# Designing a minibinder for a DUF6894 domain-containing protein

The target is a DUF6894 domain-containing protein from Alphaproteobacteria.

Target sequence: MPRYYFDIDDIEKRPDDEGEELEGLNAARIHAVTLSGELLKNFPDRFWSVGQWNVSCRDETGLILFVLHFFAQEAPAMGIPRGQAHERP

Starting binder: STIYVIAYSDPFELARGAARVAKLMNEETKKKMLAQFRKDFIELFKQYAARSPALAEIKDEILTKVESMSDEELEKFIEEVAKISDEDVEKLLQ

In silico complex, binder last:
Amino acid sequence: MPRYYFDIDDIEKRPDDEGEELEGLNAARIHAVTLSGELLKNFPDRFWSVGQWNVSCRDETGLILFVLHFFAQEAPAMGIPRGQAHERP
Amino acid sequence: STIYVIAYSDPFELARGAARVAKLMNEETKKKMLAQFRKDFIELFKQYAARSPALAEIKDEILTKVESMSDEELEKFIEEVAKISDEDVEKLLQ
């Protein structure tokens, strides 16, 4: 099975030295979403304090296959702008 | 409070996502995003340009410009790259 590496970059880049053996690119995308959800669940204060991070997926040759990039913006006391990222409103 | 998410696999998708979220960000968040965009665009463009003779020809020029741009210049660059259609990107890859 191919091996994929998931780097996390918030304040400092945290390269993935172990990687995961997954069936293919679709499984890698699902893994990246799952990893992102666990990071948000386990480190919510860090997410809001840093304001952004990404999870990038590389193959065994080091080629970046895709990136999920998260940005946090605290709303003012009222009204929340509608986010219109490529994949979400 | 808002969370923005961009998913991208190439520098053109990155620029489109960046342009879209930049319109919704306050100045503090946008400054952080621009700093990260510069780093991510350079890395992603290097690998992407290696697969296109047309982009490889201008790679060093583009990377040098992006590395030295002010935040204001980078924001304009993002808007310009974001306007490049999928059809025009395909022409660059031929």

All structures and binding outcomes here are computed by a model, not measured.

## The first strand and second helix

What happens with Y8F in the binder's first strand and Q47R in its second helix?

Result: Predicted binding is reduced, so the starting design stays the baseline. F8 keeps its backbone hydrogen bond to target V67, but R47 gives up glutamine's packing against target L63 and I64 and its bond to the I64 backbone. That is a plausible cost, though neither mutation is tested alone.

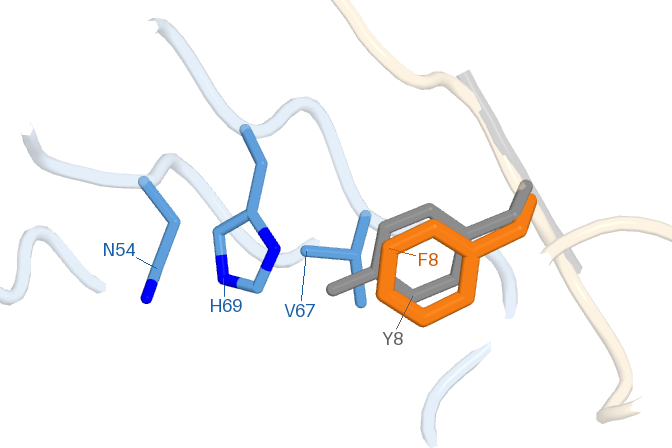
Y8F near target N54, V67 and H69, with the old side chain gray, the new one orange and target residues blue. The close-ups each come from a single predicted structure, whose polar contacts are dashed; some don't hold up in repeat predictions, and the text doesn't count them.

How does a mutant with K32R and E43L, both in the second helix, fare?

Result: It comes out ahead in the prediction and becomes the baseline. R32 hydrogen-bonds to the target backbone at A72, where lysine reached V50. L43 loses a salt bridge to target K13 but stays against target I64. Arginine's reach or leucine's hydrophobic match could explain the gain.

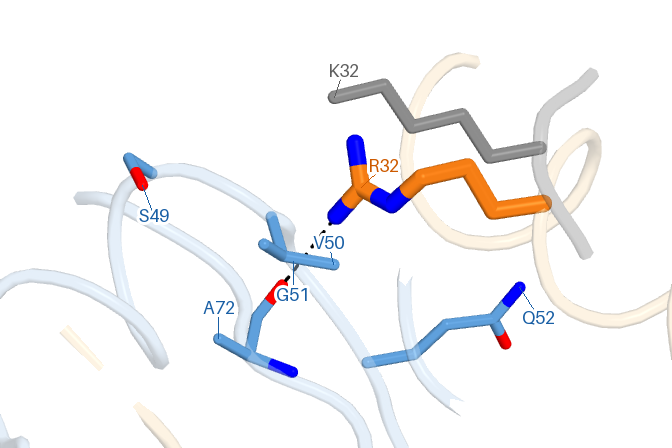
K32R beside target V50, G51, Q52 and A72.

What follows from N26T, in a binder loop, with L43F in the helix?

Result: The predicted effect is negative, and both are dropped. T26 adds a hydrogen bond to target Q73 and touches target P76, while F43 still meets target I64. Binder Y8 loses touch with target H69, but the contacts offer no clear cause.

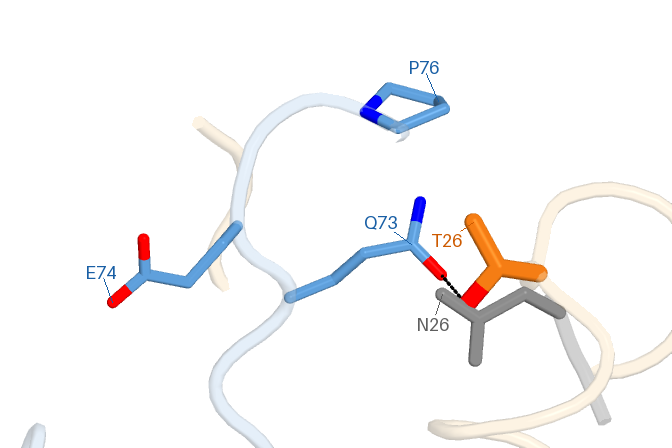
N26T beside target Q73, E74 and P76.

What does I6E do in the middle of the binder's strand?

Result: Predicted binding is greatly reduced, and the model finds no reliable placement for the binder. I6, which is retained, pairs its backbone with target H69 and rests its side chain on target F71. A charge is probably costly to bury against that ring.

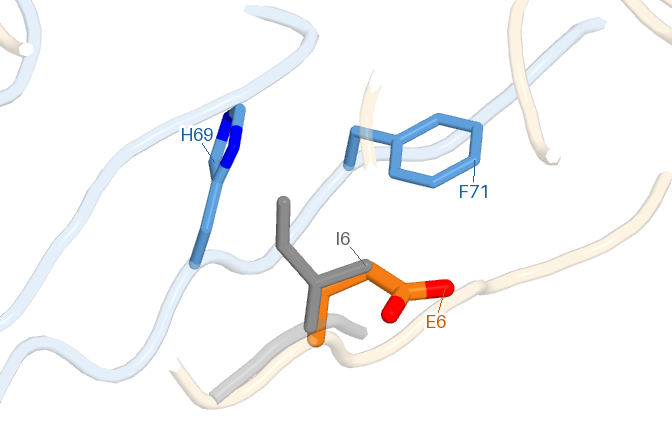
I6E with target H69 and F71.

How do the helix mutations R32M and L43F compare with the baseline?

Result: Predicted binding is essentially unchanged, and the baseline stays. M32 replaces hydrogen bonds to target Q52 and A72 with packing against target G51 and Q52, perhaps an even trade. F43 remains on target I64. Binder Y8 again leaves target H69, suggesting that this contact is not decisive.

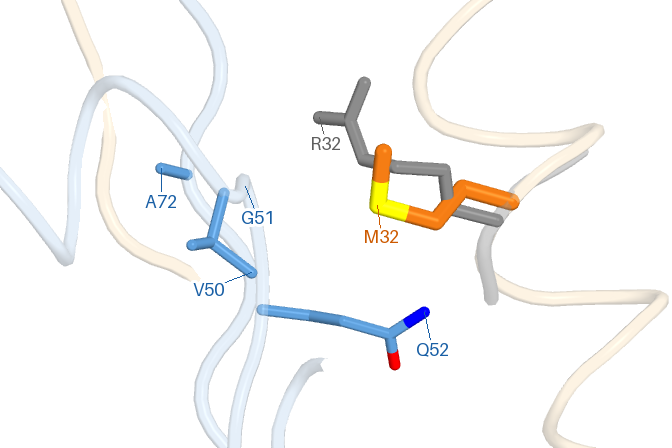
R32M near target V50, G51, Q52 and A72.

What is the effect of Q36E alone, midway along the helix?

Result: The mutant comes out far ahead in the prediction and is the new baseline. Glutamine lay against target H69, whereas glutamate spans target Q52, H69 and F71. Binder R32 also settles against target Q52, and binder D40 bonds to target H69. Since the side chain's size hardly changes, its negative charge may suit the nearby histidine or help position binder R32.

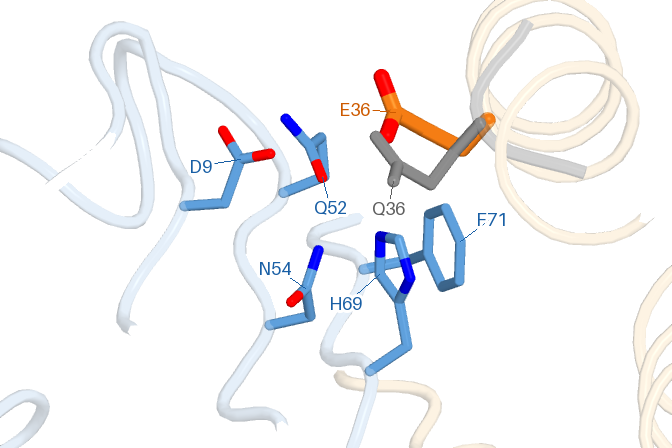
Q36E among target D9, Q52, N54, H69 and F71.

## The strand pairing and its surroundings

What happens with T2M and S9G, at opposite ends of the binder's strand?

Result: The pair is expected to hurt badly and is discarded. M2 preserves the backbone bond to target Q73. G9 loses serine's hydrogen bond to the backbone of target L65 and only grazes that region. The missing bond and glycine's flexibility may loosen this end, although T2M could contribute.

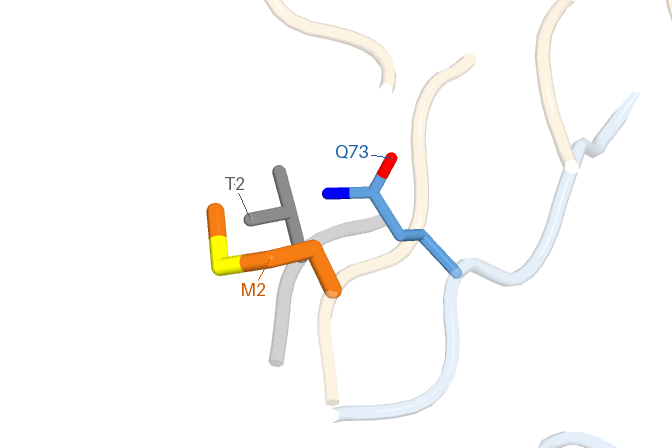
T2M beside target Q73.

What about V5P in the strand together with E36D in the helix?

Result: The predicted effect is strongly negative, with no dependable model of the complex, so neither is kept. In the baseline, V5 touches target F70, and E36 lies across target Q52, H69 and F71. Proline may distort the strand, and aspartate may be too short to take glutamate's place.

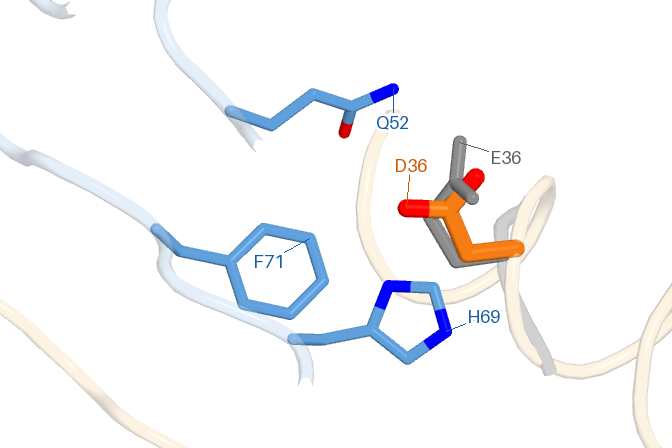
E36D with target Q52, H69 and F71.

How does the binder respond to M25I in a loop and L44Y in the helix?

Result: It falls far behind in the prediction, and the baseline holds. I25 keeps target F71 and adds target Q73, while Y44 stays on target I64. Elsewhere, binder Y4 and Y8 lose hydrogen bonds to target Q73 and H69, respectively. The new shapes may shift the fit, but the local contacts do not explain so large a drop.

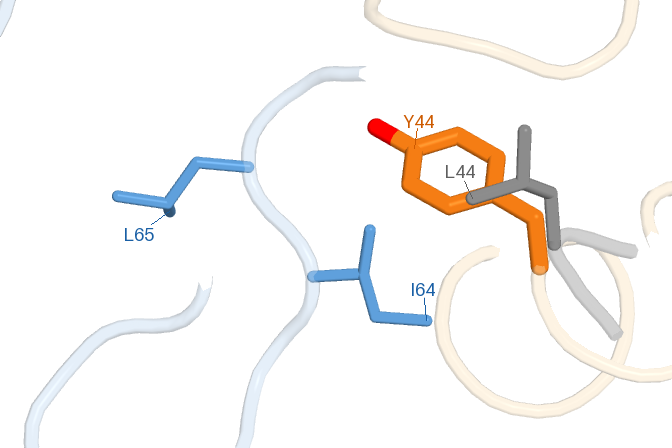
L44Y beside target I64 and L65.

What comes of combining Y8W in the strand with R32N in the helix?

Result: Predicted binding is sharply reduced, the binder's position becomes uncertain, and both are set aside. Tryptophan may crowd the site where Y8 meets target V67 and H69. Asparagine probably cannot reach the backbone of target A72 as R32 does. Either could be responsible.

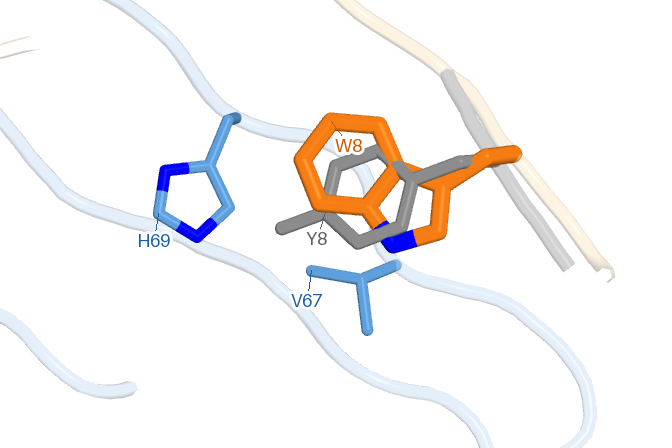
Y8W with target V67 and H69.

What does I3A do near the start of the strand?

Result: It is expected to hurt, so isoleucine stays. I3 lies against both F47 and W48 of a target helix, while alanine reaches only F47. This aromatic patch appears to favor a hydrophobic side chain large enough to cover it.

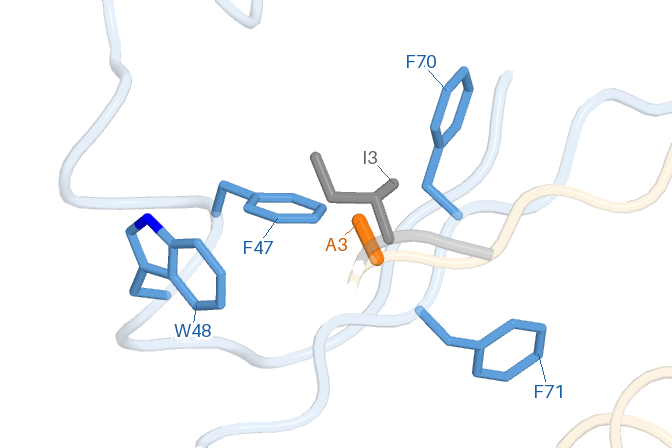
I3A near target F47, W48, F70 and F71.

And what does A7M do farther along the strand?

Result: The mutant comes out about level in the prediction and is not adopted. Alanine only brushes target V67 and L68, whereas methionine reaches target R29, F66 and L68. There is room here, but the added packing may merely repay the cost of fixing a flexible side chain in place.

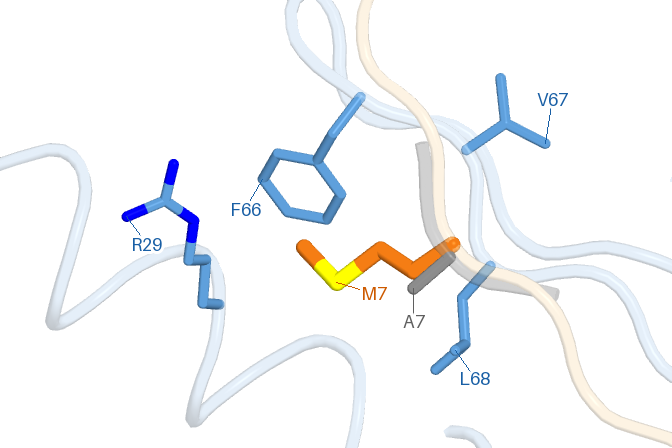
A7M among target R29, F66, V67 and L68.

## The helix face and neighboring positions

How do R32L and E36Q, a helical turn apart, affect the binder?

Result: Their predicted effect is strongly negative, and neither is carried forward. L32 loses arginine's packing at target G51 and Q52 and its bond to target A72. Q36 retains target H69 but leaves Q52 and F71. Reversing Q36E plausibly explains much of the drop, given that mutation's effect alone.

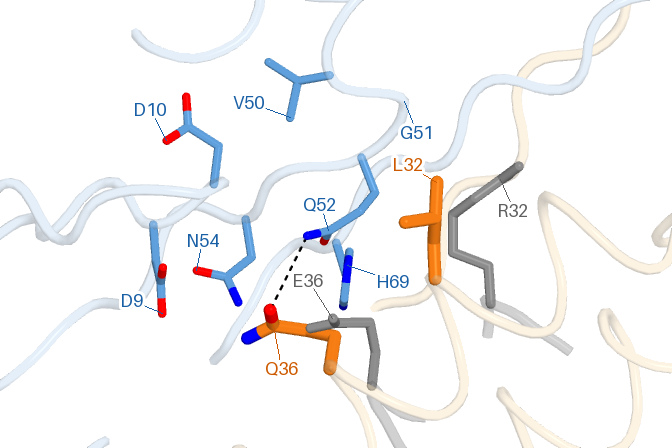
E36Q and R32L near target D9, V50, G51, Q52 and H69.

What happens with the adjacent helix mutations R32K and M33F?

Result: The mutant lands far behind in the prediction and is dropped. K32 keeps the positive charge but scarcely reaches the target, losing the bond to its A72. F33 contacts target H69 in place of F71, and binder I6 also leaves F71. A rigid ring replacing methionine may disturb this shared packing.

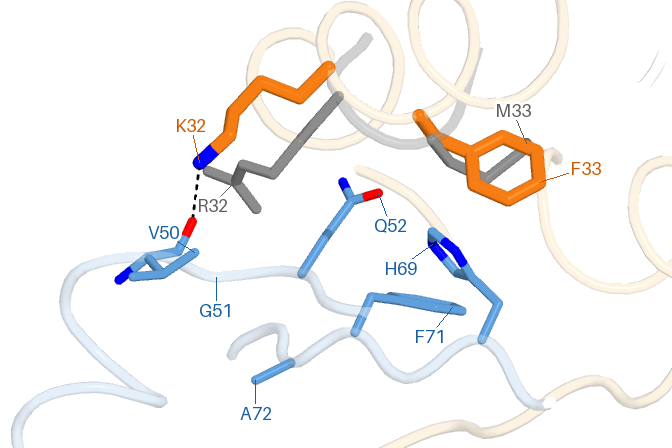
R32K and M33F with target G51, Q52, H69, F71 and A72.

What about N26Y in the loop and L43K in the helix?

Result: Predicted binding is reduced, and the baseline stands. Y26 keeps its contacts with target Q73 and adds target P76, while K43 still touches target I64. No lost contact accounts for the decline, though a charge may suit I64 less well than leucine does.

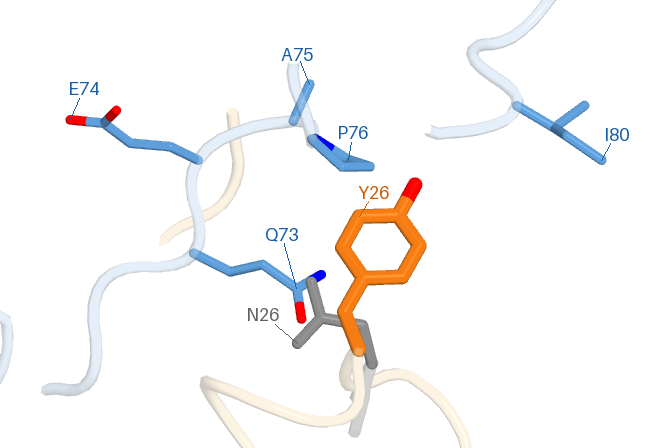
N26Y near target Q73, E74, A75 and P76.

What follows from D40G in the helix and S85P in a late binder loop?

Result: Predicted binding is improved, and both join the baseline. G40 gives up a hydrogen bond to target H69, binder Y8 also parts from H69, and position 85 has no lasting target contact before or after. The contacts do not explain the gain. Removing an interface charge or stiffening the loop might help.

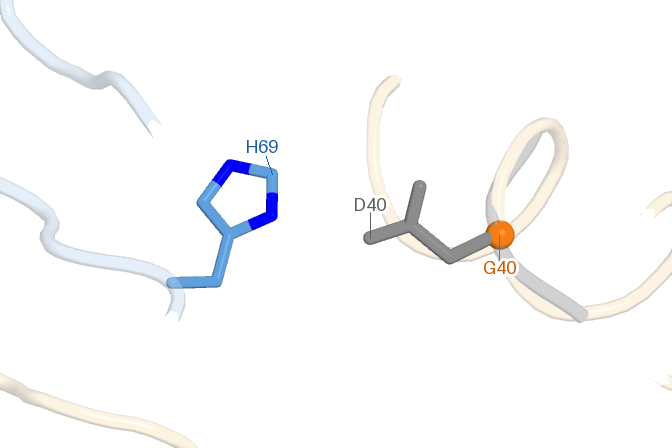
D40G beside target H69.

How does a mutant with E36K and R51N, both in the helix, fare?

Result: It comes out far behind in the prediction and is not kept. K36 forms a salt bridge with target D9 but leaves target F71, and binder R32 stops packing against target G51 and Q52. Position 51 loses only a glancing contact with target L63. Repulsion between binder K36 and R32 may outweigh the new bridge.

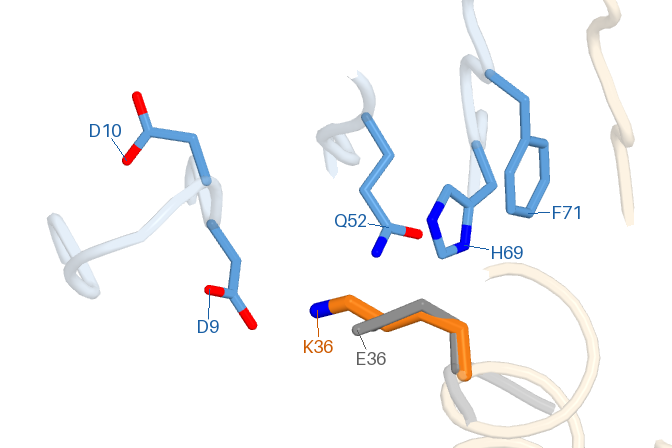
E36K among target D9, D10, Q52, H69 and F71.

What happens when Y4K and Y8W replace the strand's tyrosines?

Result: The pair is expected to hurt severely, yields no trustworthy bound structure, and is discarded. Y4 pairs its backbone with target F71 and both touches and hydrogen-bonds to target Q73, while Y8 pairs with target V67. Both mutants containing W8 lose their placement, which casts suspicion on tryptophan without isolating it.

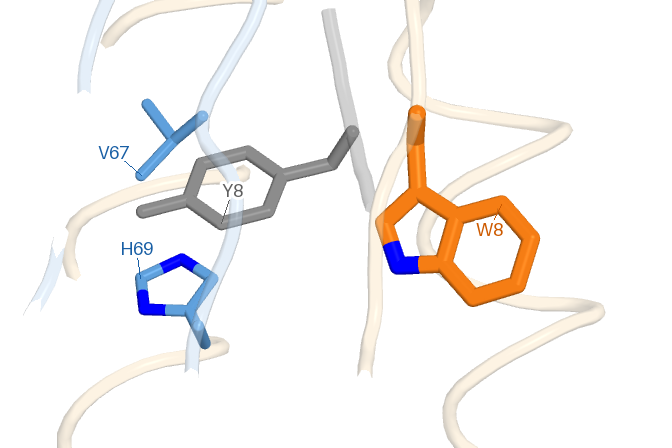
Y8W beside target V67 and H69.

What is the effect of T2V in the strand with E36Y in the helix?

Result: The predicted effect is negative, so neither is adopted. V2 maintains the backbone bond to target Q73. Y36 covers target H69 and F71, but neither it nor binder R32 rests against target Q52 any longer. The ring seems to reproduce only part of glutamate's role, though T2V may share the cost.

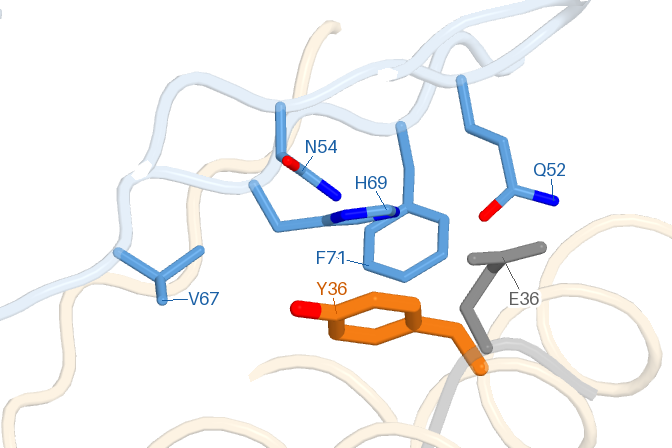
E36Y near target Q52, N54, H69 and F71.

## What this target wants from a binder

The best design carries K32R, Q36E, D40G, E43L and S85P, and comes out far ahead of the start in the prediction, with a confidently modelled interface.

Final binder: STIYVIAYSDPFELARGAARVAKLMNEETKKRMLAEFRKGFILLFKQYAARSPALAEIKDEILTKVESMSDEELEKFIEEVAKIPDEDVEKLLQ

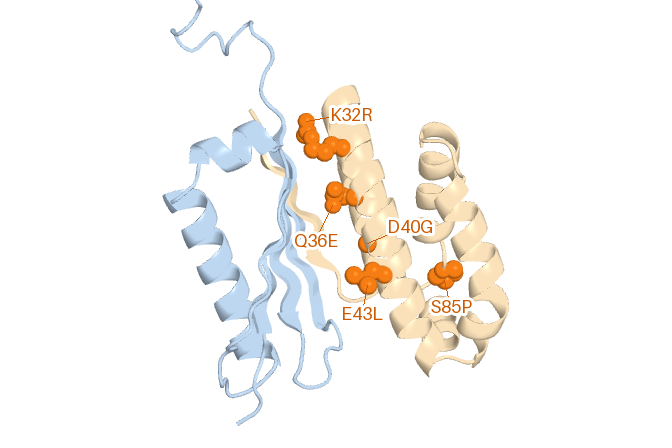
The final complex, with the target pale blue, the binder pale orange and side chains that differ from the start as orange spheres.

The predictions favor a binder strand whose positions 2, 4, 6 and 8 pair with the backbone of target Q73, F71, H69 and V67. Single mutations support sizable hydrophobic side chains at binder position 3, against target F47 and W48, and position 6, against target F71. Paired mutations suggest keeping binder Y4, V5, Y8 and S9, while position 7 accepts methionine without predicted benefit.

On the binder's helix, the clearest preference is glutamate at 36, across target Q52, H69 and F71. With less certainty, the predictions favor arginine at 32 reaching target A72, methionine at 33 on target F71, and leucines at 43 and 44 with glutamine at 47 around target I64. Binder G40 and P85 are supported only as a pair.

The predictions argue against shrinking binder I3 or placing an acid at position 6. On evidence from paired mutations, they also disfavor proline in the strand, tryptophan at 8, glycine at 9 and lysine at 36. An added contact or salt bridge does not by itself ensure better predicted binding.